User: The target is glutathione peroxidase.

Target sequence: MSRYLLISLFFFAPLAAQAADCPPLLAQQGHLQKLRSKVDLDLCELYAGKPLLVVNTASHCGFTPQFKGLEAIYQRYKGQGLEVLGVPSDDFKQEDADTEVTAKVCYGNYGVTFNMTQVQPVRGDDAIPLFKELARQADQAPRWNFYKYVVDRQGKVVGEFPSLTKPDDPALQAAIEKAIASQP

Starting minibinder: GISMEEIQQLIKDAKAGDEQAFQKLMSVLQSAEELREKLTPEQLEEYDKVYAEAAKIEEQFDKAAQ

Predicted complex (target, then binder):
Amino acid sequence: MSRYLLISLFFFAPLAAQAADCPPLLAQQGHLQKLRSKVDLDLCELYAGKPLLVVNTASHCGFTPQFKGLEAIYQRYKGQGLEVLGVPSDDFKQEDADTEVTAKVCYGNYGVTFNMTQVQPVRGDDAIPLFKELARQADQAPRWNFYKYVVDRQGKVVGEFPSLTKPDDPALQAAIEKAIASQP
Amino acid sequence: GISMEEIQQLIKDAKAGDEQAFQKLMSVLQSAEELREKLTPEQLEEYDKVYAEAAKIEEQFDKAAQ
Repeated sequence: MSRYLLISLFFFAPLAAQAADCPPLLAQQGHLQKLRSKVDLDLCELYAGKPLLVVNTASHCGFTPQFKGLEAIYQRYKGQGLEVLGVPSDDFKQEDADTEVTAKVCYGNYGVTFNMTQVQPVRGDDAIPLFKELARQADQAPRWNFYKYVVDRQGKVVGEFPSLTKPDDPALQAAIEKAIASQP
Repeated sequence: GISMEEIQQLIKDAKAGDEQAFQKLMSVLQSAEELREKLTPEQLEEYDKVYAEAAKIEEQFDKAAQ
């Protein structure tokens, strides 16, 4: 005499919590290598749901005022959740400018505390997916070093600023604040 | 270096839509910005004027692309 009650336990496995949805801007690129390092930067893990300033930079170490300006932005807004990603590029070849002082004093991150990647192409058919999508959203690829793309928490470009926009420019600051105030 | 006469020609050509002249002008400005602390007050005044003019031209290029 075997009377075992067959209890069909329908366990709905809880929907595995996805990490915060990664916007296509970040997901299309996925990963970049950290400057002078084997460290992998997982852009979705680092930046999904955060306001982000993406800047194509010079690949040389000689651009101290520009890097200082970006660091000042980062220090001002990091407590409000802003992240900054610098992407060095050789696409604009500024070393041929009349610079007797292209002294190479570069220790890791150009004197900045935000992430810098390995040197990448940022314009044209060879541009990395991140910059193709930034350019598509902004309707503007970089024309020179230090173009600034302000990205909100949903991965939307809310401001694009060319090289000569200074770090204290009111429109740049307003775009950053708009990105900070955006909804995840 | 580049002379003020050459810089003024670059400005003129960039205003007319010459992208190569604009890229050369940008290169000159980036190099001068690196040396900003070593410029005389007269050189800083000239640099700031060129910078302001180049910023307007940069905006014109961006507007034209839209």

Reply: All structures and outcomes here are computed predictions, plausible but not verified by measurement.

User: The first step is Leu35Pro in the binder. What happens?

Reply: Leu35Pro is predicted to weaken binding. Neither residue steadily touches the target, but nearby binder residues Gln30, Glu33 and Glu34 lose contact with the target's Trp144, Pro65 and Gly62, respectively. Proline probably distorts helix 2, which carries them.

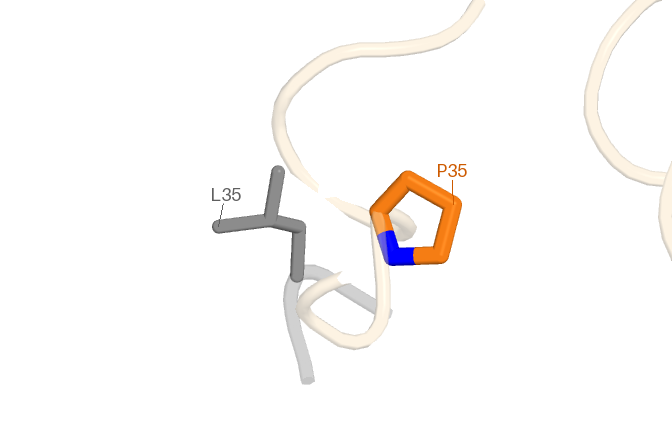
Leu35Pro, with the old binder overlaid on the new pose, the old side chain gray and the new one orange; target residues, blue in close-ups, are too distant to appear. Dashes in these pictures mark polar contacts in a single prediction; only those that persist from model to model count as bonds in the text.

User: What about Ser31Ala together with Phe61Leu?

Reply: The modelled interaction gets much stronger, making this the best design so far. Position 31 in helix 2 has no lasting target contact either way. In helix 3, Leu61 rests against the target's Arg143, as phenylalanine does, and adds a hydrogen bond to it from its backbone. The binder's Phe22 also meets that arginine, and its Ser27 bonds to the backbone of target Glu95. Alanine may stabilize its helix and leucine may fit better, but their contributions cannot be separated.

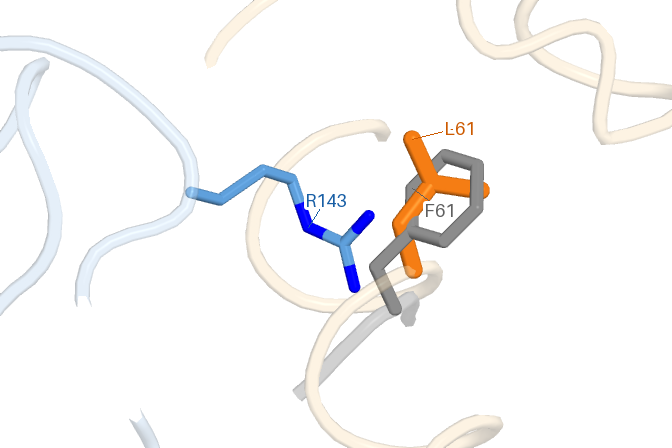
Phe61Leu beside the target's Arg143.

User: With both carried forward, what does Asp62Gln do?

Reply: It is predicted to be highly deleterious. Asp62, in helix 3, forms a salt bridge with the target's Arg143 and hydrogen bonds with its Gln140 and Tyr147. Glutamine gives these up and bonds to target Glu160 instead. Pairing with the arginine seems to matter more than relieving repulsion from that glutamate.

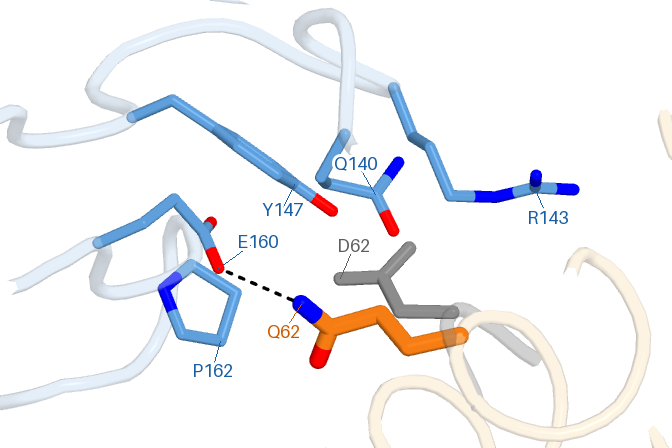
Asp62Gln among target residues Gln140, Arg143, Tyr147 and Glu160.

User: How does Glu58Asp fare?

Reply: Glu58Asp is predicted to impair binding severely. From helix 3, Glu58 hydrogen-bonds to the backbone of the target's Ser163 and Leu164, and to the serine's side chain. Aspartate keeps the backbone bonds but loses the side-chain bond and contact with target Tyr147. Its shorter reach may shift the binder, which would explain why the binder's Phe22 contact and Leu61 hydrogen bond with target Arg143 also disappear.

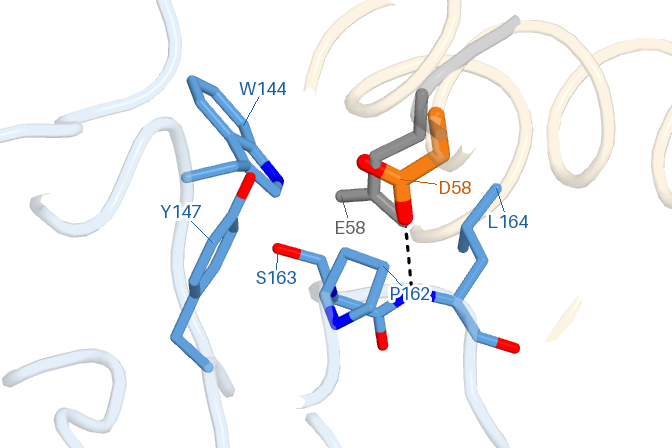
Glu58Asp with the target's Tyr147, Pro162, Ser163 and Leu164.

User: And Glu58Gln?

Reply: The modelled interaction gets weaker. Glutamine preserves the bonds to target Ser163 and Leu164 and adds one to Tyr147, while the binder's Ser27 loses its bond to target Glu95. Keeping the length costs less than keeping only the charge, but a neutral amide probably accepts hydrogen bonds less strongly than a carboxylate.

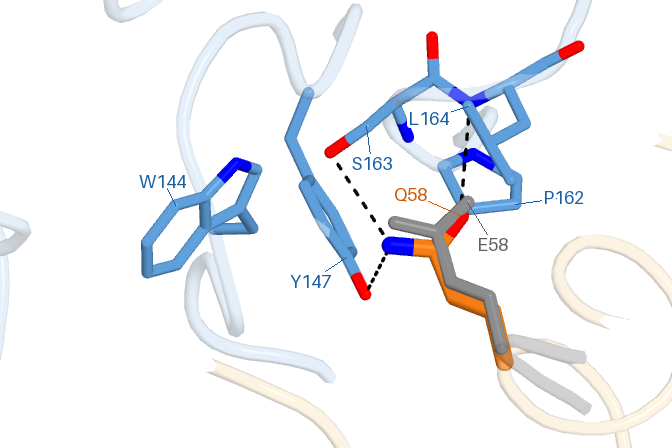
Glu58Gln near the target's Tyr147, Ser163 and Leu164.

User: What comes of Gln30Ile?

Reply: This mutation is predicted to be damaging. Gln30, in helix 2, lies against the target's Phe63 and hydrogen-bonds to its Trp144. Isoleucine retains the phenylalanine contact, but its side chain cannot make the bond. Some contacts with target Arg143 also go, so the branched side chain may alter how the binder sits.

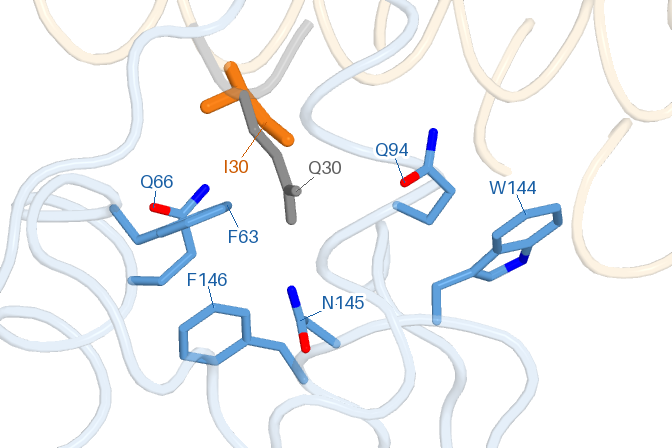
Gln30Ile with the target's Phe63, Trp144 and Asn145.

User: The next step combines Leu35Met and Asp62Phe. What is the result?

Reply: Together they are predicted to weaken binding greatly. Position 35 still has no stable target contact. Phe62 lies against the target's Gln140, Tyr147, Glu160 and Pro162, but gives up aspartate's hydrogen bonds and its salt bridge to target Arg143. Given Asp62Gln, that loss is the likely cause, although methionine's share is not isolated.

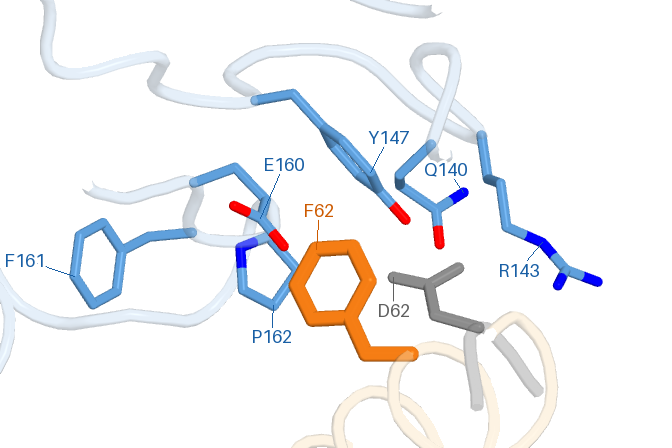
Asp62Phe amid the target's Gln140, Arg143, Tyr147, Glu160 and Pro162.

User: What does Leu35Ile do on its own?

Reply: It is predicted to be neutral, and leucine stays. Neither side chain engages the target steadily, and the bond between binder Ser27 and target Glu95 disappears at no evident cost. This fits the idea that proline's problem here is its effect on the helix.

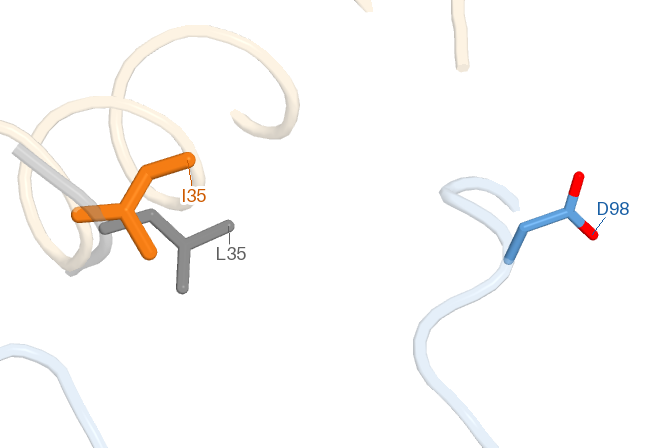
Leu35Ile with the target's Asp98.

User: How about Glu58Asn?

Reply: With Glu58Asn, the modelled interaction gets far weaker. Asparagine hydrogen-bonds to the target's Tyr147 but loses all of glutamate's bonds to target Ser163 and Leu164. Being both shorter and uncharged, it seems poorly suited to that stretch of backbone.

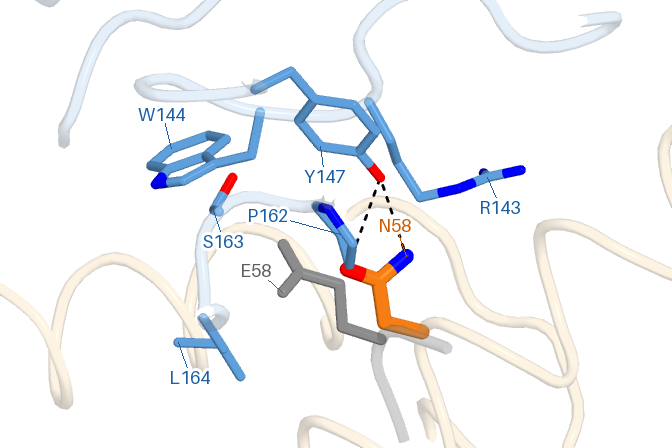
Glu58Asn alongside target residues Tyr147, Ser163 and Leu164.

User: What happens with Glu34Phe?

Reply: Glu34Phe is predicted to impair binding. Glu34, in helix 2, hydrogen-bonds to the backbone of the target's Phe63 and Thr64. The aromatic ring cannot do this and touches target Lys104 instead, apparently a poor trade for a polar anchor.

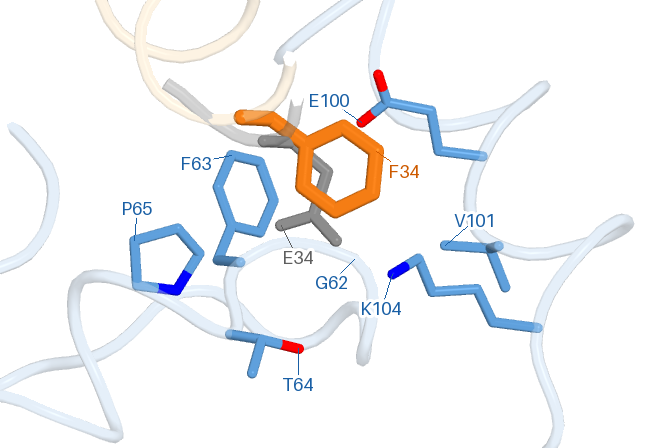
Glu34Phe with the target's Gly62, Phe63, Thr64 and Lys104.

User: And Glu58Ala?

Reply: That is predicted to be very damaging. Alanine keeps only the contact with the target's Pro162. Although it generally suits helices, its methyl group cannot replace the hydrogen bonds to target Ser163 and Leu164, which probably explains the loss.

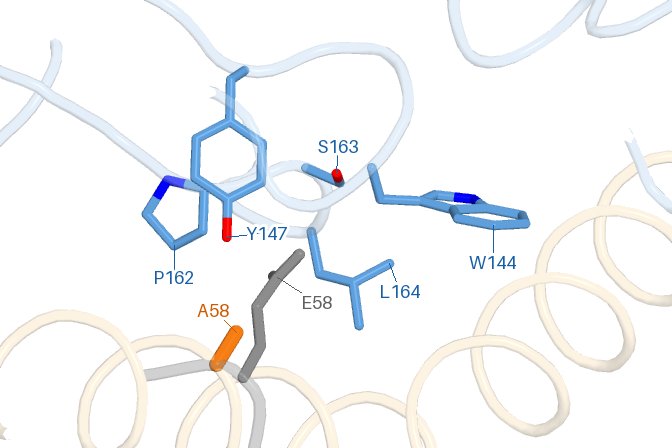
Glu58Ala opposite the target's Pro162, Ser163 and Leu164.

User: What is the effect of Glu34Asp?

Reply: Glu34Asp is predicted to be beneficial, and it joins the best design so far. Aspartate keeps the backbone bonds to the target's Phe63 and Thr64, and adds bonds to its Gly62 backbone and Thr64 side chain. The binder's Met26 also gains contact with target Phe63, and its Ser27 with target Trp144. The shorter acid may let helix 2 settle closer, so the same substitution that is costly at position 58 appears to suit this site.

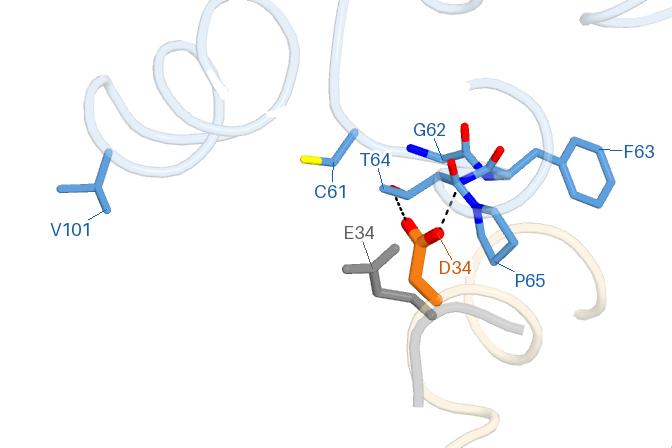
Glu34Asp beside the target's Gly62, Phe63 and Thr64.

User: From that design, what does Glu33Tyr give?

Reply: It is predicted to weaken binding sharply. Glu33, in helix 2, leans against the target's Phe63 and Pro65. With tyrosine, the binder's placement is too uncertain to interpret. The ring may be too bulky, but there are no reliable contacts to explain the result.

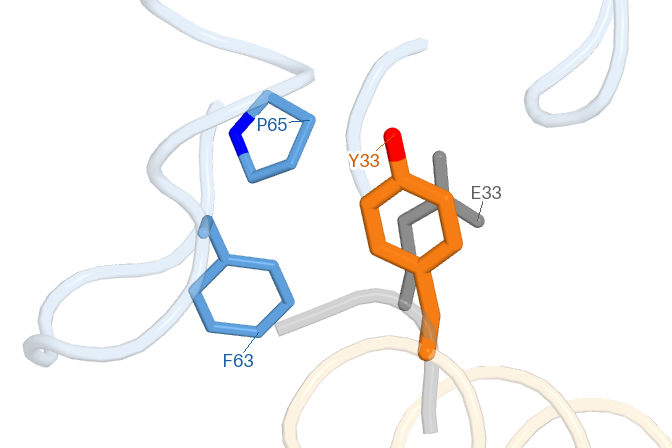
Glu33Tyr with the target's Phe63 and Pro65.

User: What about Gln30Trp combined with Asp34Glu?

Reply: The pair is predicted to be strongly deleterious. Trp30 spreads over a broad target patch including Phe63, Trp144, Asn145 and Leu164, but lacks glutamine's hydrogen bonds, which in the best design so far reach both Trp144 and Asn145. Glu34 loses the bonds to the target's Gly62 backbone and Thr64 side chain. Either mutation could contribute, and tryptophan's wider contact does not rescue the pair.

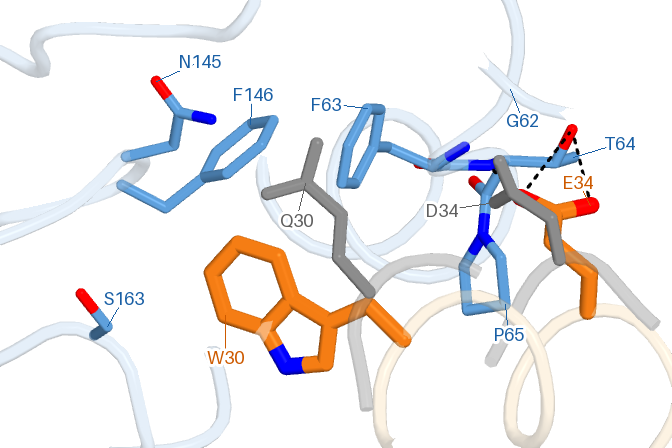
Gln30Trp and Asp34Glu with target residues Gly62, Phe63, Thr64 and Asn145.

User: How does Glu58Val turn out?

Reply: The modelled interaction becomes much weaker. Like alanine, valine touches only the target's Pro162 and makes none of glutamate's hydrogen bonds. A little more hydrophobic bulk appears to be no substitute for them.

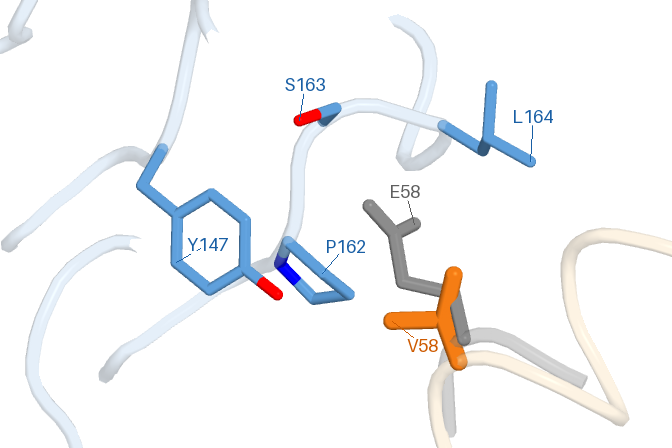
Glu58Val facing the target's Tyr147, Pro162, Ser163 and Leu164.

User: What does Gln30Tyr do?

Reply: Gln30Tyr is predicted to impair binding greatly. Tyrosine contacts the target's Phe63 and Gln66 but drops the hydrogen bonds to its Trp144 and Asn145. The binder's Met26 also parts from target Phe63, and its Ser27 from target Gln94 and Trp144, suggesting that the ring props helix 2 away from the surface.

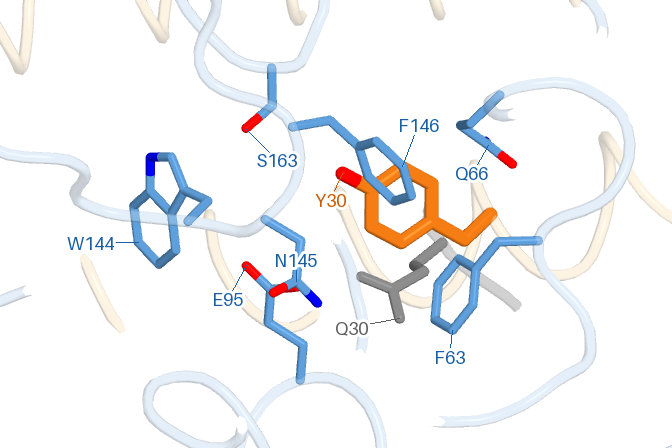
Gln30Tyr among the target's Phe63, Gln66, Trp144 and Asn145.

User: And Gln30Gly?

Reply: This mutation is predicted to strengthen binding and enters the best design so far. Glutamine's side-chain bonds vanish, but the backbone of Gly30 hydrogen-bonds directly to the backbone of target Phe63, a residue that the binder's Leu29 now touches too. Glycine usually destabilizes helices, yet here it probably allows a close approach that isoleucine, the aromatic rings and even glutamine obstruct.

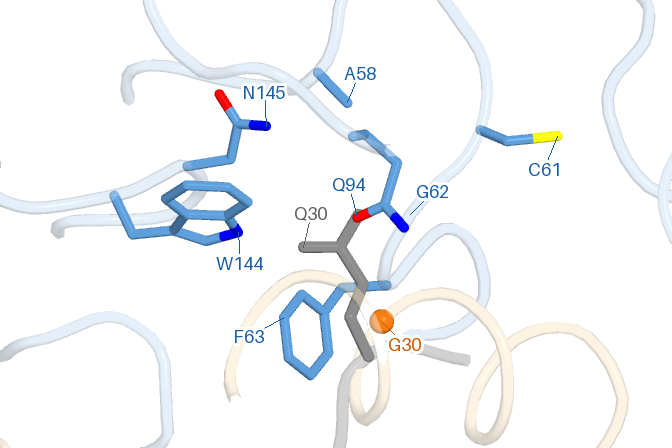
Gln30Gly with the target's Gly62, Phe63, Trp144 and Asn145.

User: With Gly30 in place, what does Asp34Glu do?

Reply: It is predicted to be deleterious, so aspartate stays. Glutamate still bonds to the backbone of the target's Phe63 and Thr64, but not to its Gly62 backbone or Thr64 side chain. The bond between binder Gly30 and target Phe63 also breaks, consistent with the longer acid holding the helix farther out.

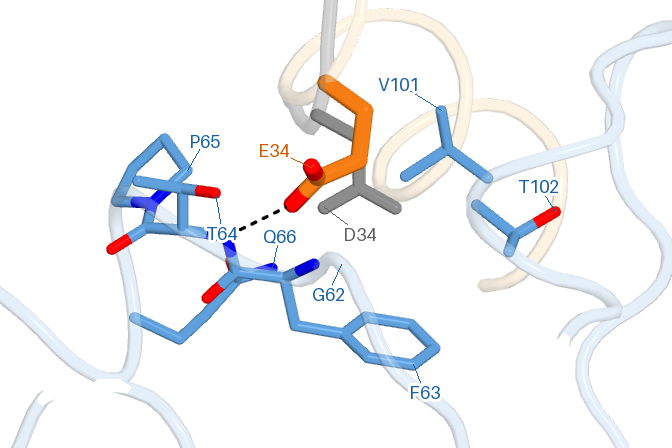
Asp34Glu near the target's Gly62, Phe63 and Thr64.

User: Which design is best overall, and what does this target want from a binder?

Reply: The best carries Gln30Gly, Ser31Ala, Glu34Asp and Phe61Leu. It is predicted to bind much more strongly than the starting design, and its interface is modelled with confidence.

Final sequence: GISMEEIQQLIKDAKAGDEQAFQKLMSVLGAAEDLREKLTPEQLEEYDKVYAEAAKIEEQLDKAAQ

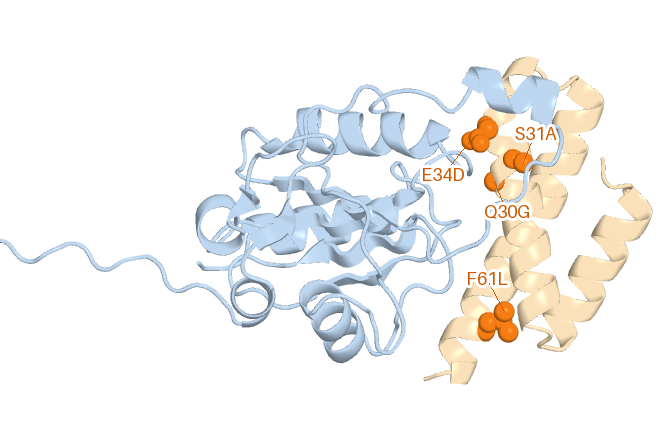
The whole final complex, with the target pale blue, the binder pale orange and side chains that differ from the start as orange spheres.

The predictions favor three acidic anchors on the binder, each matched to its site. Asp34 suits the target's backbone from Gly62 to Thr64, where glutamate and phenylalanine do less well. Position 58 favors both the length and the charge of glutamate for bonding to target Ser163 and Leu164. Asp62 pairs with target Arg143, a link that neither glutamine nor phenylalanine preserves.

They also favor a close fit of helix 2 against target Phe63, with glycine at binder position 30 and glutamate rather than tyrosine at 33. Ala31 and Leu61 are supported only as a pair. The binder's Met26, Tyr51 and Ala55 cover target Leu164, and its Gln23, Met26 and Ser27 meet target Trp144, though no step tests alternatives there. The changes to avoid are proline at 35, branched or aromatic side chains at 30, shorter side chains at 58, and trading any of the acidic anchors for hydrophobic contact.